# Tuning a minibinder against prefoldin subunit beta

Target, prefoldin subunit beta: MTDISDESREKVQQLQLIEQNLRSSLLQRQNLQTQLVEVESALGEIEKTDTAYKIIGNIMVALPKDQLKKELGEKQEFLSLRMQTLEKQEEKLRSRANQLQSEVLKDMEKQTPTKKEKIKTK

Starting minibinder, 86 residues: GSSPSSLAVLTVRAPPSSASVVRGFLRFVARYLGDEAESKIILVVSSDEPVSEDEVVERLLREFEKVFGPAVVERLRRAWEEERAR

Predicted structure:
Amino acid sequence: MTDISDESREKVQQLQLIEQNLRSSLLQRQNLQTQLVEVESALGEIEKTDTAYKIIGNIMVALPKDQLKKELGEKQEFLSLRMQTLEKQEEKLRSRANQLQSEVLKDMEKQTPTKKEKIKTK
Amino acid sequence: GSSPSSLAVLTVRAPPSSASVVRGFLRFVARYLGDEAESKIILVVSSDEPVSEDEVVERLLREFEKVFGPAVVERLRRAWEEERAR
Repeated sequence: MTDISDESREKVQQLQLIEQNLRSSLLQRQNLQTQLVEVESALGEIEKTDTAYKIIGNIMVALPKDQLKKELGEKQEFLSLRMQTLEKQEEKLRSRANQLQSEVLKDMEKQTPTKKEKIKTK
Repeated sequence: GSSPSSLAVLTVRAPPSSASVVRGFLRFVARYLGDEAESKIILVVSSDEPVSEDEVVERLLREFEKVFGPAVVERLRRAWEEERAR
């Protein structure tokens, strides 16, 4: 019922899934970037920091400044690595999308002229 | 999917003289939210010029809104005001 073959339709569906995954990845990277800015802001204020506290569940504990620096540094590394991983995954998804787009265009070139001539029967 | 917990890093400016208010409020938050506080929080307190204790609490509530959202923060605010009125 479409102008394209079943093979091309499956490739278009895969493209739609890739686009959904890329959009989801962008939103996740934006969230990670917001967290990274917050961590960097806290690190930039470390010289003015008198105290820090950690809250886990119903427990609150004080953090000495050296533990604070350590935990912020570890969080910064984690966020940076996570963002790098997402960027690499996005590159792979874009490469696959480009390949699928090329294949769909090739499939459409083979299908369109032959289909129309059969229907018209001139 | 949602994560059951995540580490949030928050920064607040408060005078050193407000340390007991900050600790008291944070202990209250931990007790009041209990299991609802699934997020792990590091709160960094940077030095500031003197301000009222009410202003320090408002700064804390604004930061916690980033983690808990406005509905939870409004419950915290009301509960804290009741705690202080004793």

The site combines a strand region with neighbouring helices. The binder's second strand pairs with the backbone of target Tyr53 and Ile55, while its first helix covers their side chains and target Met60. Its first strand meets the target helices at Val39, Leu72 and Lys75.

All structures and outcomes here come from computation, with no affinity measured. Each variant is built on and compared with the current lead, initially the starting design. Residues are the binder's unless marked as the target's.

## 1. Lys40Arg + Ile41Glu

This variant underperforms in silico and is dropped. Lys40 rested against target Ile56, and Ile41 paired with the backbone of target Ile55; now no reliable pose emerges. Glutamate, charged and a poorer strand former than isoleucine, may unsettle the pairing, though neither change is isolated.

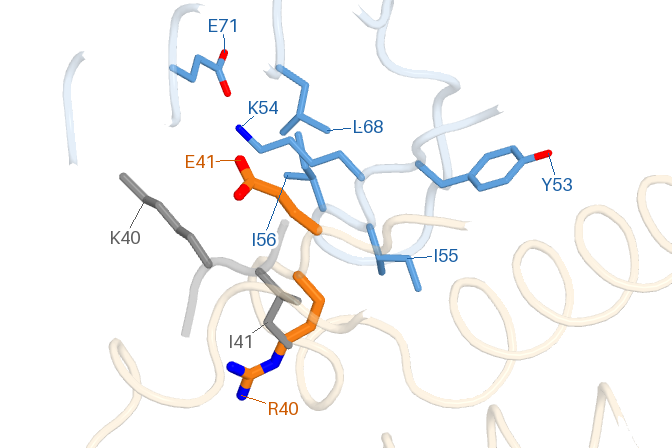
Lys40Arg + Ile41Glu near target Ile55 and Ile56, with old side chains gray, new ones orange and target residues blue. In every panel, a dashed line is a polar contact in that particular model; the discussion ignores those that don't recur across predictions.

## 2. Leu7Ile + Arg13Leu

Predicted affinity falls, so the starting design stays. Position 7 trades a backbone hydrogen bond to target Lys75 for packing, and Leu13 removes a positive charge near target Lys48. The pose shifts, taking Val9 off target Val39 and Leu72, which may outweigh any relief of repulsion.

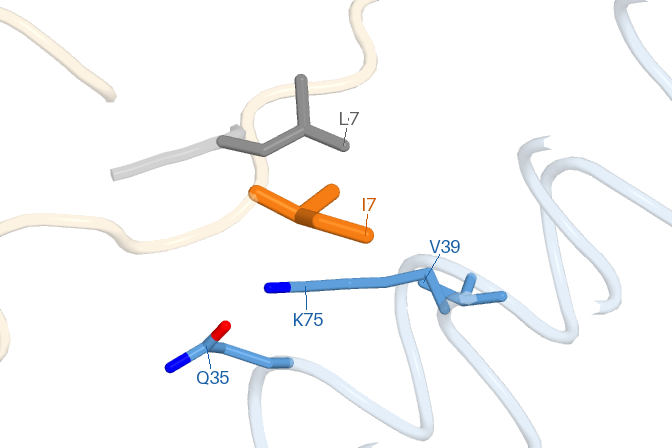
Leu7Ile beside target Gln35, Val39 and Lys75.

## 3. Ser5Glu + Leu43Val

The pair outperforms the starting design in silico and becomes the current lead. Glu5 grazes target Lys75, where serine had no steady contact. Val43 brushes target Thr51 and Ala52, without leucine's backbone bond to target Tyr53. The benefit may be indirect: Pro4 now meets target Lys75 and Phe78, and Ala30 reaches target Ile59.

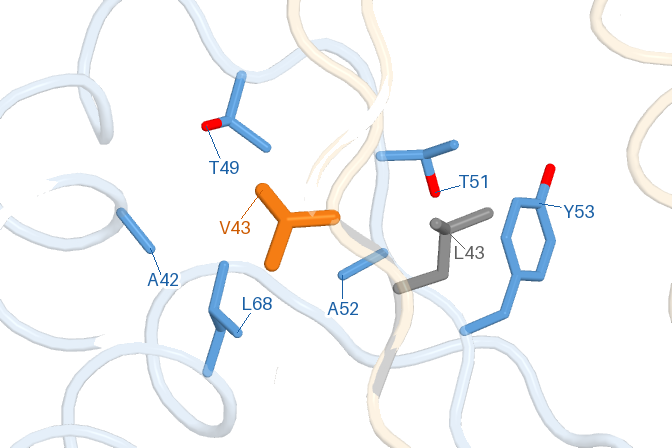
Leu43Val among target Thr51, Ala52 and Tyr53.

## 4. Val9Ser + Arg13Val

These changes are predicted to be severely damaging and are discarded. Val9 nestled against target Val39 and Leu72, whereas Arg13 had no steady partner in the current lead. The variant cannot be placed confidently, most plausibly because small, polar serine suits that hydrophobic patch poorly.

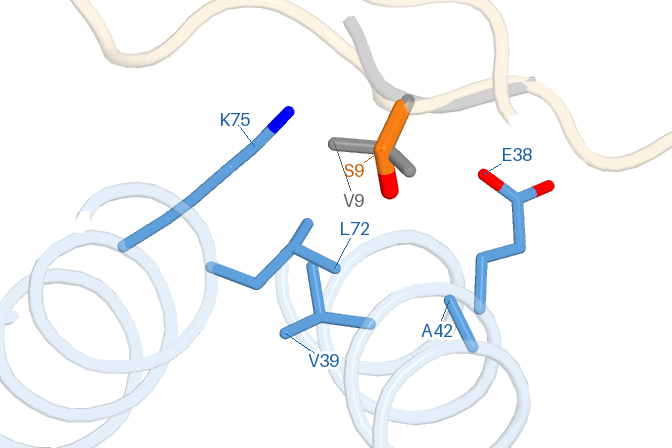
Val9Ser facing target Val39, Ala42 and Leu72.

## 5. Leu7Ile + Phe64Trp

The variant comes out behind in the prediction and is set aside. Position 7 keeps its backbone bond to target Lys75, and position 64 still touches target Ile55. Elsewhere, Pro4 leaves target Lys75 while Ser39 gains a backbone bond to target Ile55, so the contacts offer no clear explanation.

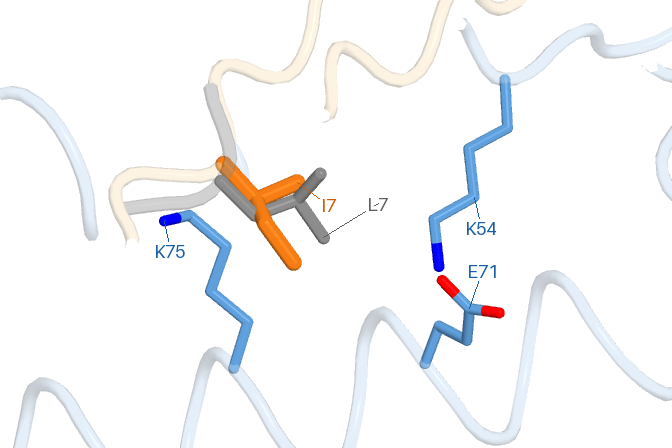
Leu7Ile near target Lys54, Glu71 and Lys75.

## 6. Ala19Leu + Ser46Arg

Both changes are predicted to be tolerated, but are not kept. Leu19, like alanine, only skims target Tyr53. Arg46 turns serine's light contacts into a backbone bond with target Lys48 and a salt bridge with target Asp50. Surface charge pairs compete with water, which may limit their value.

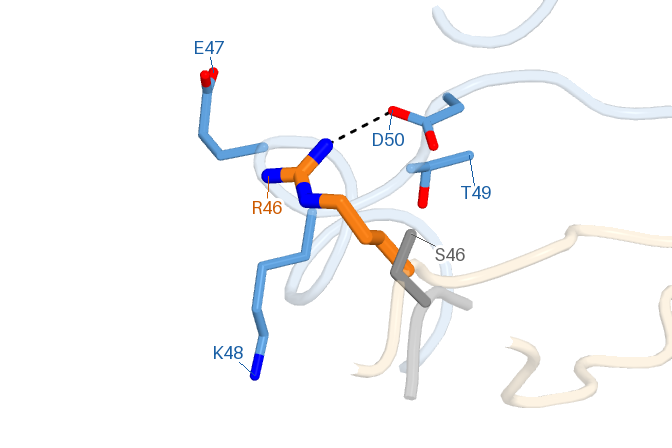
Ser46Arg alongside target Lys48 and Asp50.

## 7. Pro4Leu + Arg23Glu

Predicted affinity rises, making this the current lead. Leu4 retains the backbone bond to target Lys75 and lies against target Glu74 and Phe78, where proline lay against target Lys75 and Phe78. Glu23 preserves arginine's packing on target Tyr53 and adds a hydrogen bond to it. Either the larger nonpolar side chain or the new bond could be responsible.

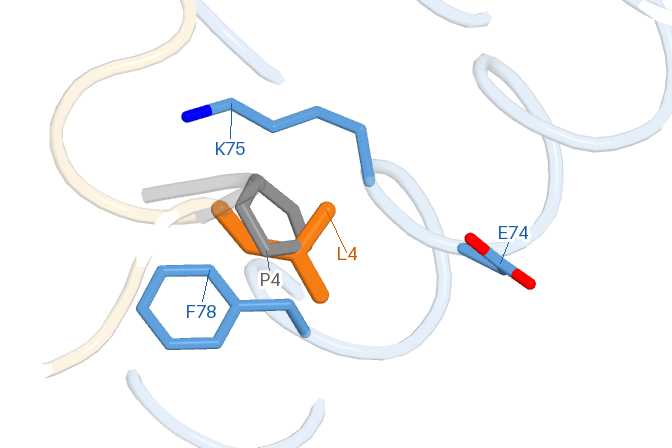
Pro4Leu beside target Glu74, Lys75 and Phe78.

## 8. Leu7Ala + Val43Ile

This combination is predicted to diminish binding and is dropped. Ile43 keeps the backbone bond to target Tyr53 that valine shows in the current lead, and adds contact with target Ile55. Short Ala7, however, loses packing on target Lys75. Nearby, Leu4 leaves target Phe78 and Glu5 loses a salt bridge to target Arg82, suggesting a loosened N-terminal loop.

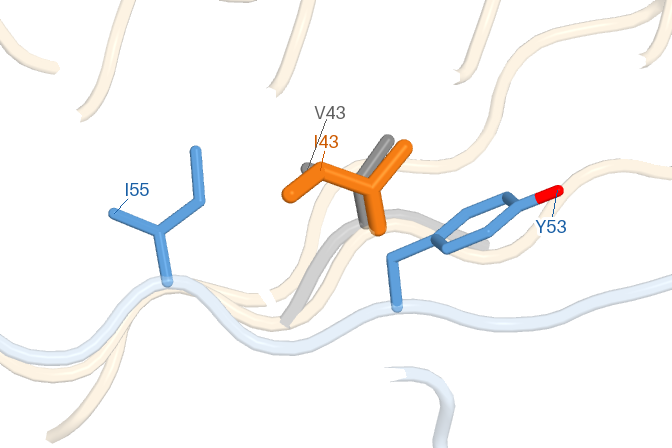
Val43Ile next to target Tyr53 and Ile55.

## 9. Asp35Gly + Lys40Ile

The variant comes out ahead in the prediction and takes over as the current lead. Gly35 brushes target Gly57 and Asn58, where aspartate had no steady partner. Lys40 only grazed target Ile55, but Ile40 takes over the backbone bond to it from Ile41, which now lies against target Lys54, Leu63 and Glu71. The pairing appears to slip by one residue, perhaps helped by isoleucine's preference for strands and glycine's flexibility.

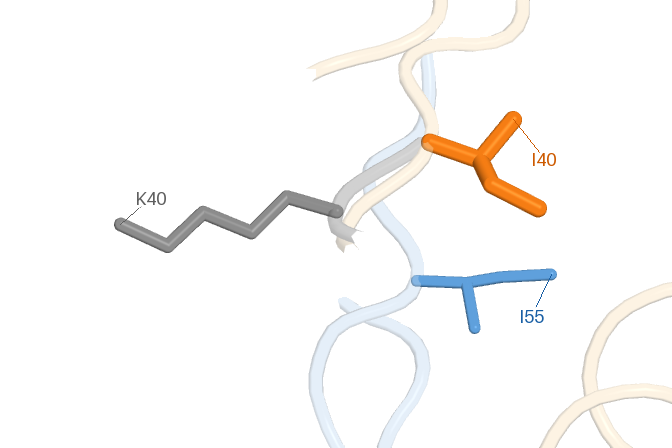
Lys40Ile at target Ile55, with the old binder overlaid on the new pose.

## 10. Ala19Leu + Lys66Arg

Predicted affinity holds about level, and the current lead stands. Leu19 gains contact with target Thr51 to no evident benefit. Arg66 preserves lysine's salt bridge to target Glu38, so either positive side chain seems to serve.

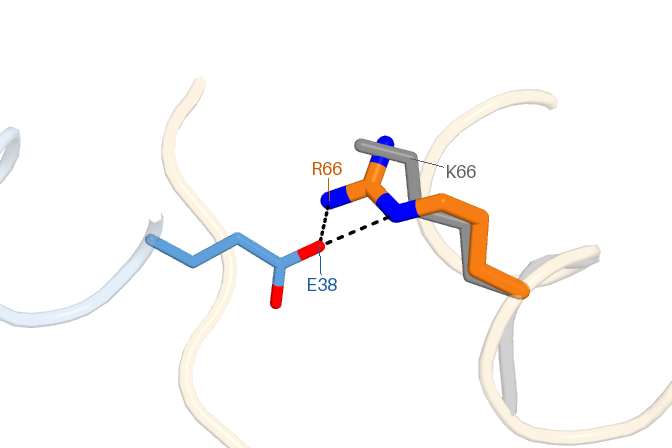
Lys66Arg opposite target Glu38.

## 11. Leu4Ala + Glu23Gln

In silico, this pair underperforms and is not retained. Gln23 reproduces glutamate's contacts with target Tyr53. Ala4 keeps the backbone bond to target Lys75 but no longer reaches target Glu74 and Phe78, making lost packing the likelier cause. Ser46 also loses a hydrogen bond to target Asp50.

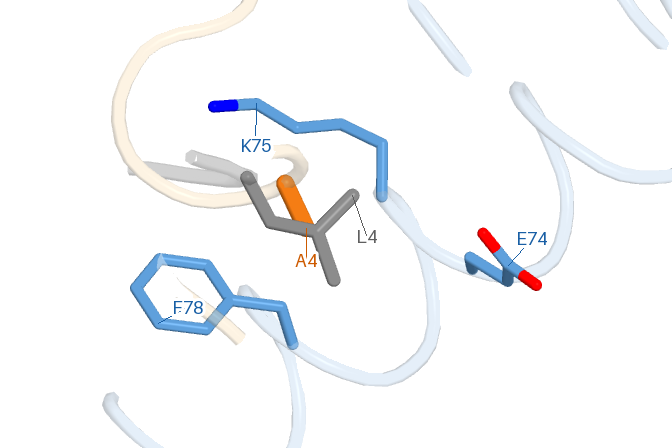
Leu4Ala near target Glu74, Lys75 and Phe78.

## 12. Glu23Tyr + Ile41Tyr

The two tyrosines are predicted to be damaging together, and neither is kept. Position 23 moves from target Tyr53 to target Met60. Tyr41 adds hydrogen bonds to target Lys54 and Glu71 and reaches target Leu72, yet Leu4 loses target Glu74, Lys75 and Phe78. The bulky ring at 41 may gain local contacts at the loop's expense.

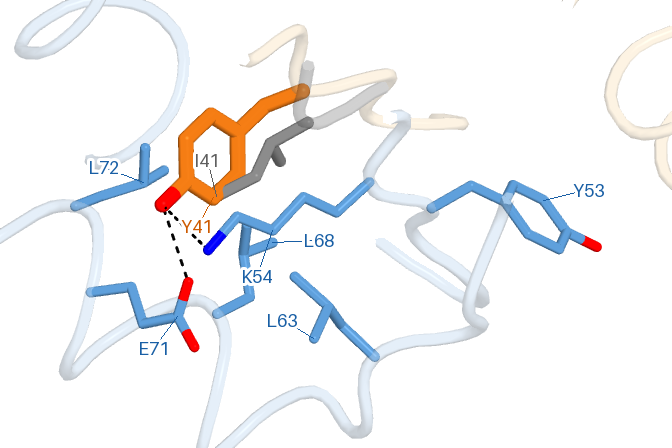
Ile41Tyr among target Lys54, Leu63, Glu71 and Leu72.

## 13. Val29Gln + Arg31Lys

The prediction hardly moves, leaving the current lead in place. Gln29 makes lighter contact with target Ile55 than valine did, and Lys31, like arginine, merely skims target Asn58. Both positions seem peripheral.

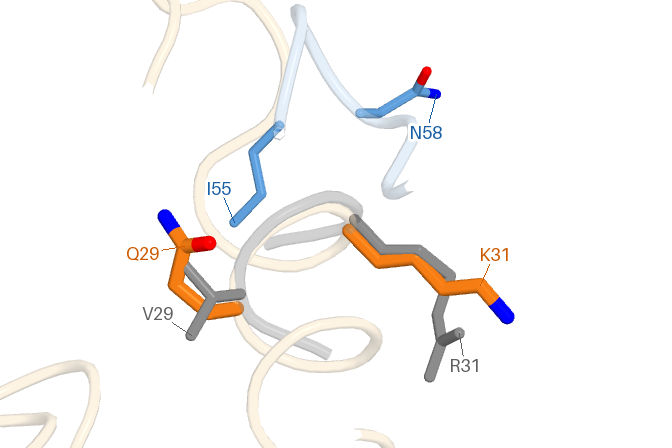
Val29Gln + Arg31Lys near target Ile55 and Asn58.

## 14. Thr11Gln + Glu23Phe

This variant roughly ties in silico and is not adopted. Gln11 reaches further than threonine, hydrogen bonding to target Ser41 and resting on target Ala42. Phe23 cannot keep the hydrogen bond to target Tyr53 but covers both that ring and target Met60. Gains and losses may cancel.

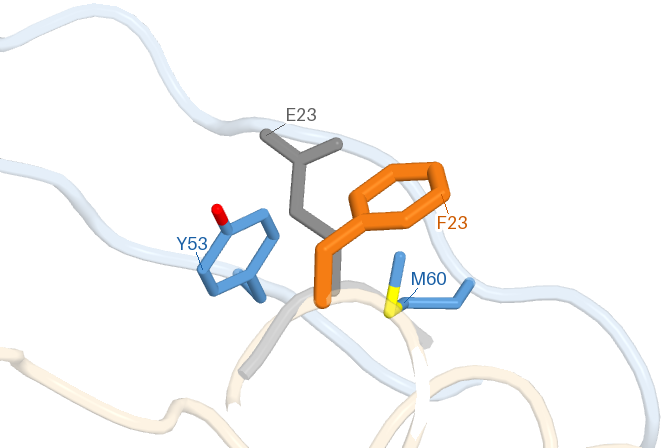
Glu23Phe beside target Tyr53 and Met60.

## 15. Ser2Glu + Ile40Pro

Predicted affinity falls, and the pair is discarded. Position 2 gives up only a faint contact with target Phe78. Pro40 touches target Lys54, but the backbone bond to target Ile55 reverts to Ile41, which leaves target Lys54 and Leu63. Proline lacks an amide hydrogen and probably disrupts the current lead's strand pairing.

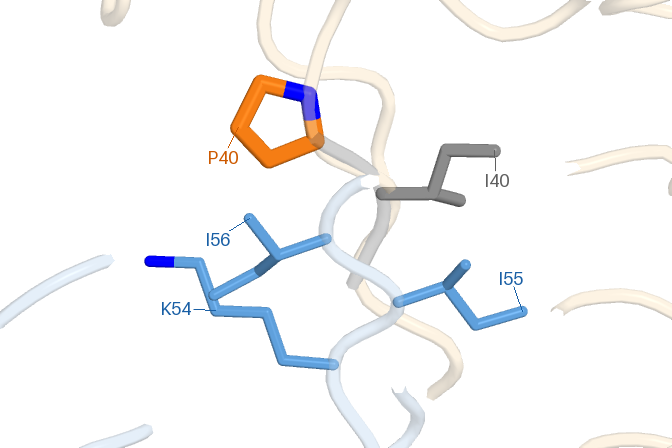
Ile40Pro alongside target Lys54, Ile55 and Ile56.

## 16. Leu26Ile + Arg27His

These changes are predicted to be tolerated, without displacing the current lead. Ile26 holds target Tyr53 and Met60 and adds target Ile55, while His27 stays on target Met60. Glu23 loses its hydrogen bond to target Tyr53, but continued hydrophobic cover may be enough.

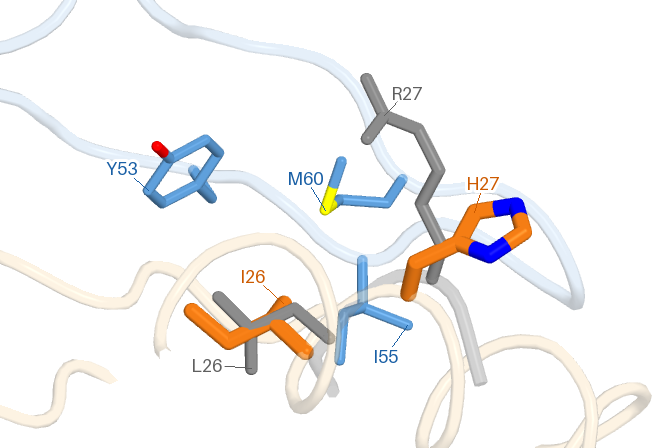
Leu26Ile + Arg27His over target Tyr53, Ile55 and Met60.

## 17. Glu5Asp + Ala30Val

Modelled binding is essentially unchanged, so the current lead remains. Asp5 loses a backbone bond to target Lys75 but keeps target Phe78 and the salt bridge to target Arg82. Val30 retains target Ile55 and Asn58 while leaving target Ile59. Each keeps its chemical character, which may explain the tie.

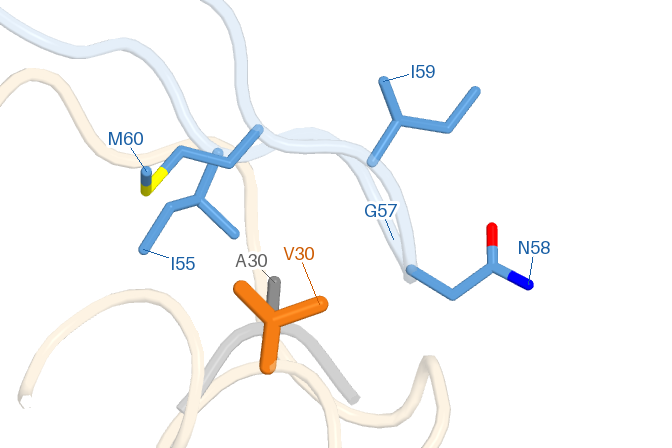
Ala30Val near target Ile55, Asn58 and Ile59.

## 18. Leu26Asp + Arg27Met

The variant comes out far behind in the prediction and is dropped. Leu26 covered target Tyr53 and Met60, with Arg27 also on the latter; now the model finds no dependable pose. Burying aspartate's charge on this hydrophobic face is the likely problem, although Met27 may contribute.

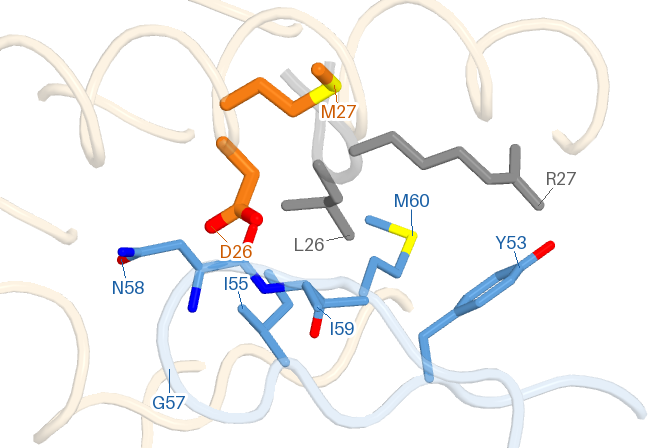
Leu26Asp + Arg27Met facing target Tyr53, Ile55 and Met60.

## 19. Leu4Ile + Ile41Tyr

Together these are predicted to diminish binding and are not kept. Tyr41 adds a hydrogen bond to target Glu71 and packing on target Leu72 and Lys75. Ile4 holds none of leucine's contacts, and Leu7 loses its bond to target Lys75. Both Tyr41 variants detach position 4, suggesting crowding, though isoleucine's branching could also matter.

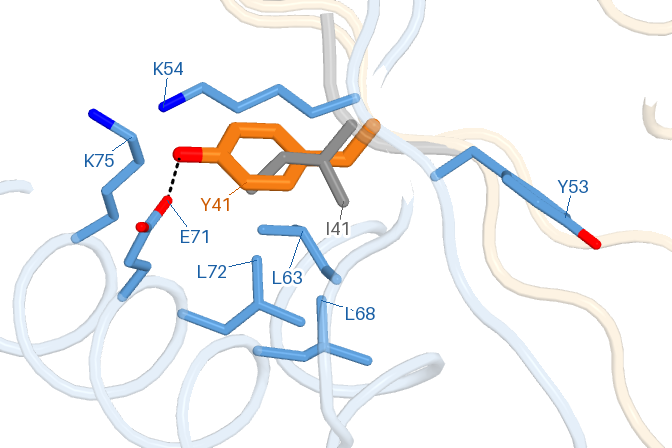
Ile41Tyr among target Lys54, Glu71, Leu72 and Lys75.

## The final design

Variant 9 is the overall best and far outperforms the start in silico, with a confidently predicted interface. It carries Pro4Leu + Ser5Glu + Arg23Glu + Asp35Gly + Lys40Ile + Leu43Val.

Final sequence: GSSLESLAVLTVRAPPSSASVVEGFLRFVARYLGGEAESIIIVVVSSDEPVSEDEVVERLLREFEKVFGPAVVERLRRAWEEERAR

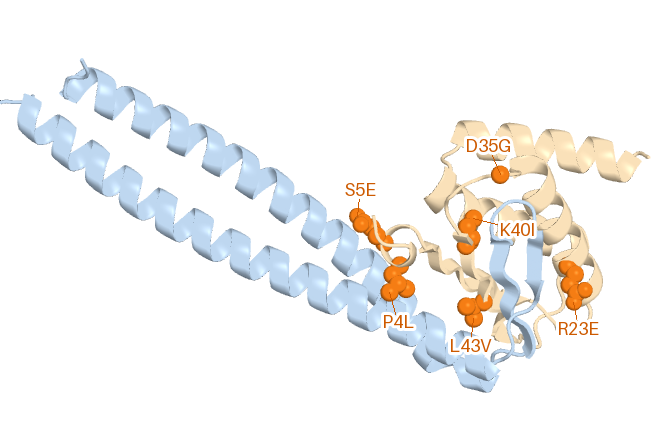
The final complex, with the target pale blue, the binder pale orange and side chains that differ from the start as orange spheres.

## What this target wants

Because changes come in pairs, preferences at single positions are inferences. The predictions favor a strand whose positions 40, 42, 44 and 46 pair with the backbone of target Ile55, Tyr53, Thr51 and Lys48, with isoleucine or valine from 40 through 45.

They also favor hydrophobic cover: valine at 9 for target Val39 and Leu72, leucine or isoleucine at 26 for target Tyr53 and Met60, and leucine at 4 for target Phe78, with Leu7 retained near target Lys75. At the edges, an acid at 5 complements target Arg82 and a base at 66 complements target Glu38, while positions 19, 29 and 31 appear permissive.

The predictions argue most strongly against a small polar residue at 9 or an acid at 26. They also disfavor proline at 40, glutamate or tyrosine at 41, and alanine or isoleucine at 4 or 7. Extra local contacts bring no predicted gain when the N-terminal loop loses its hold.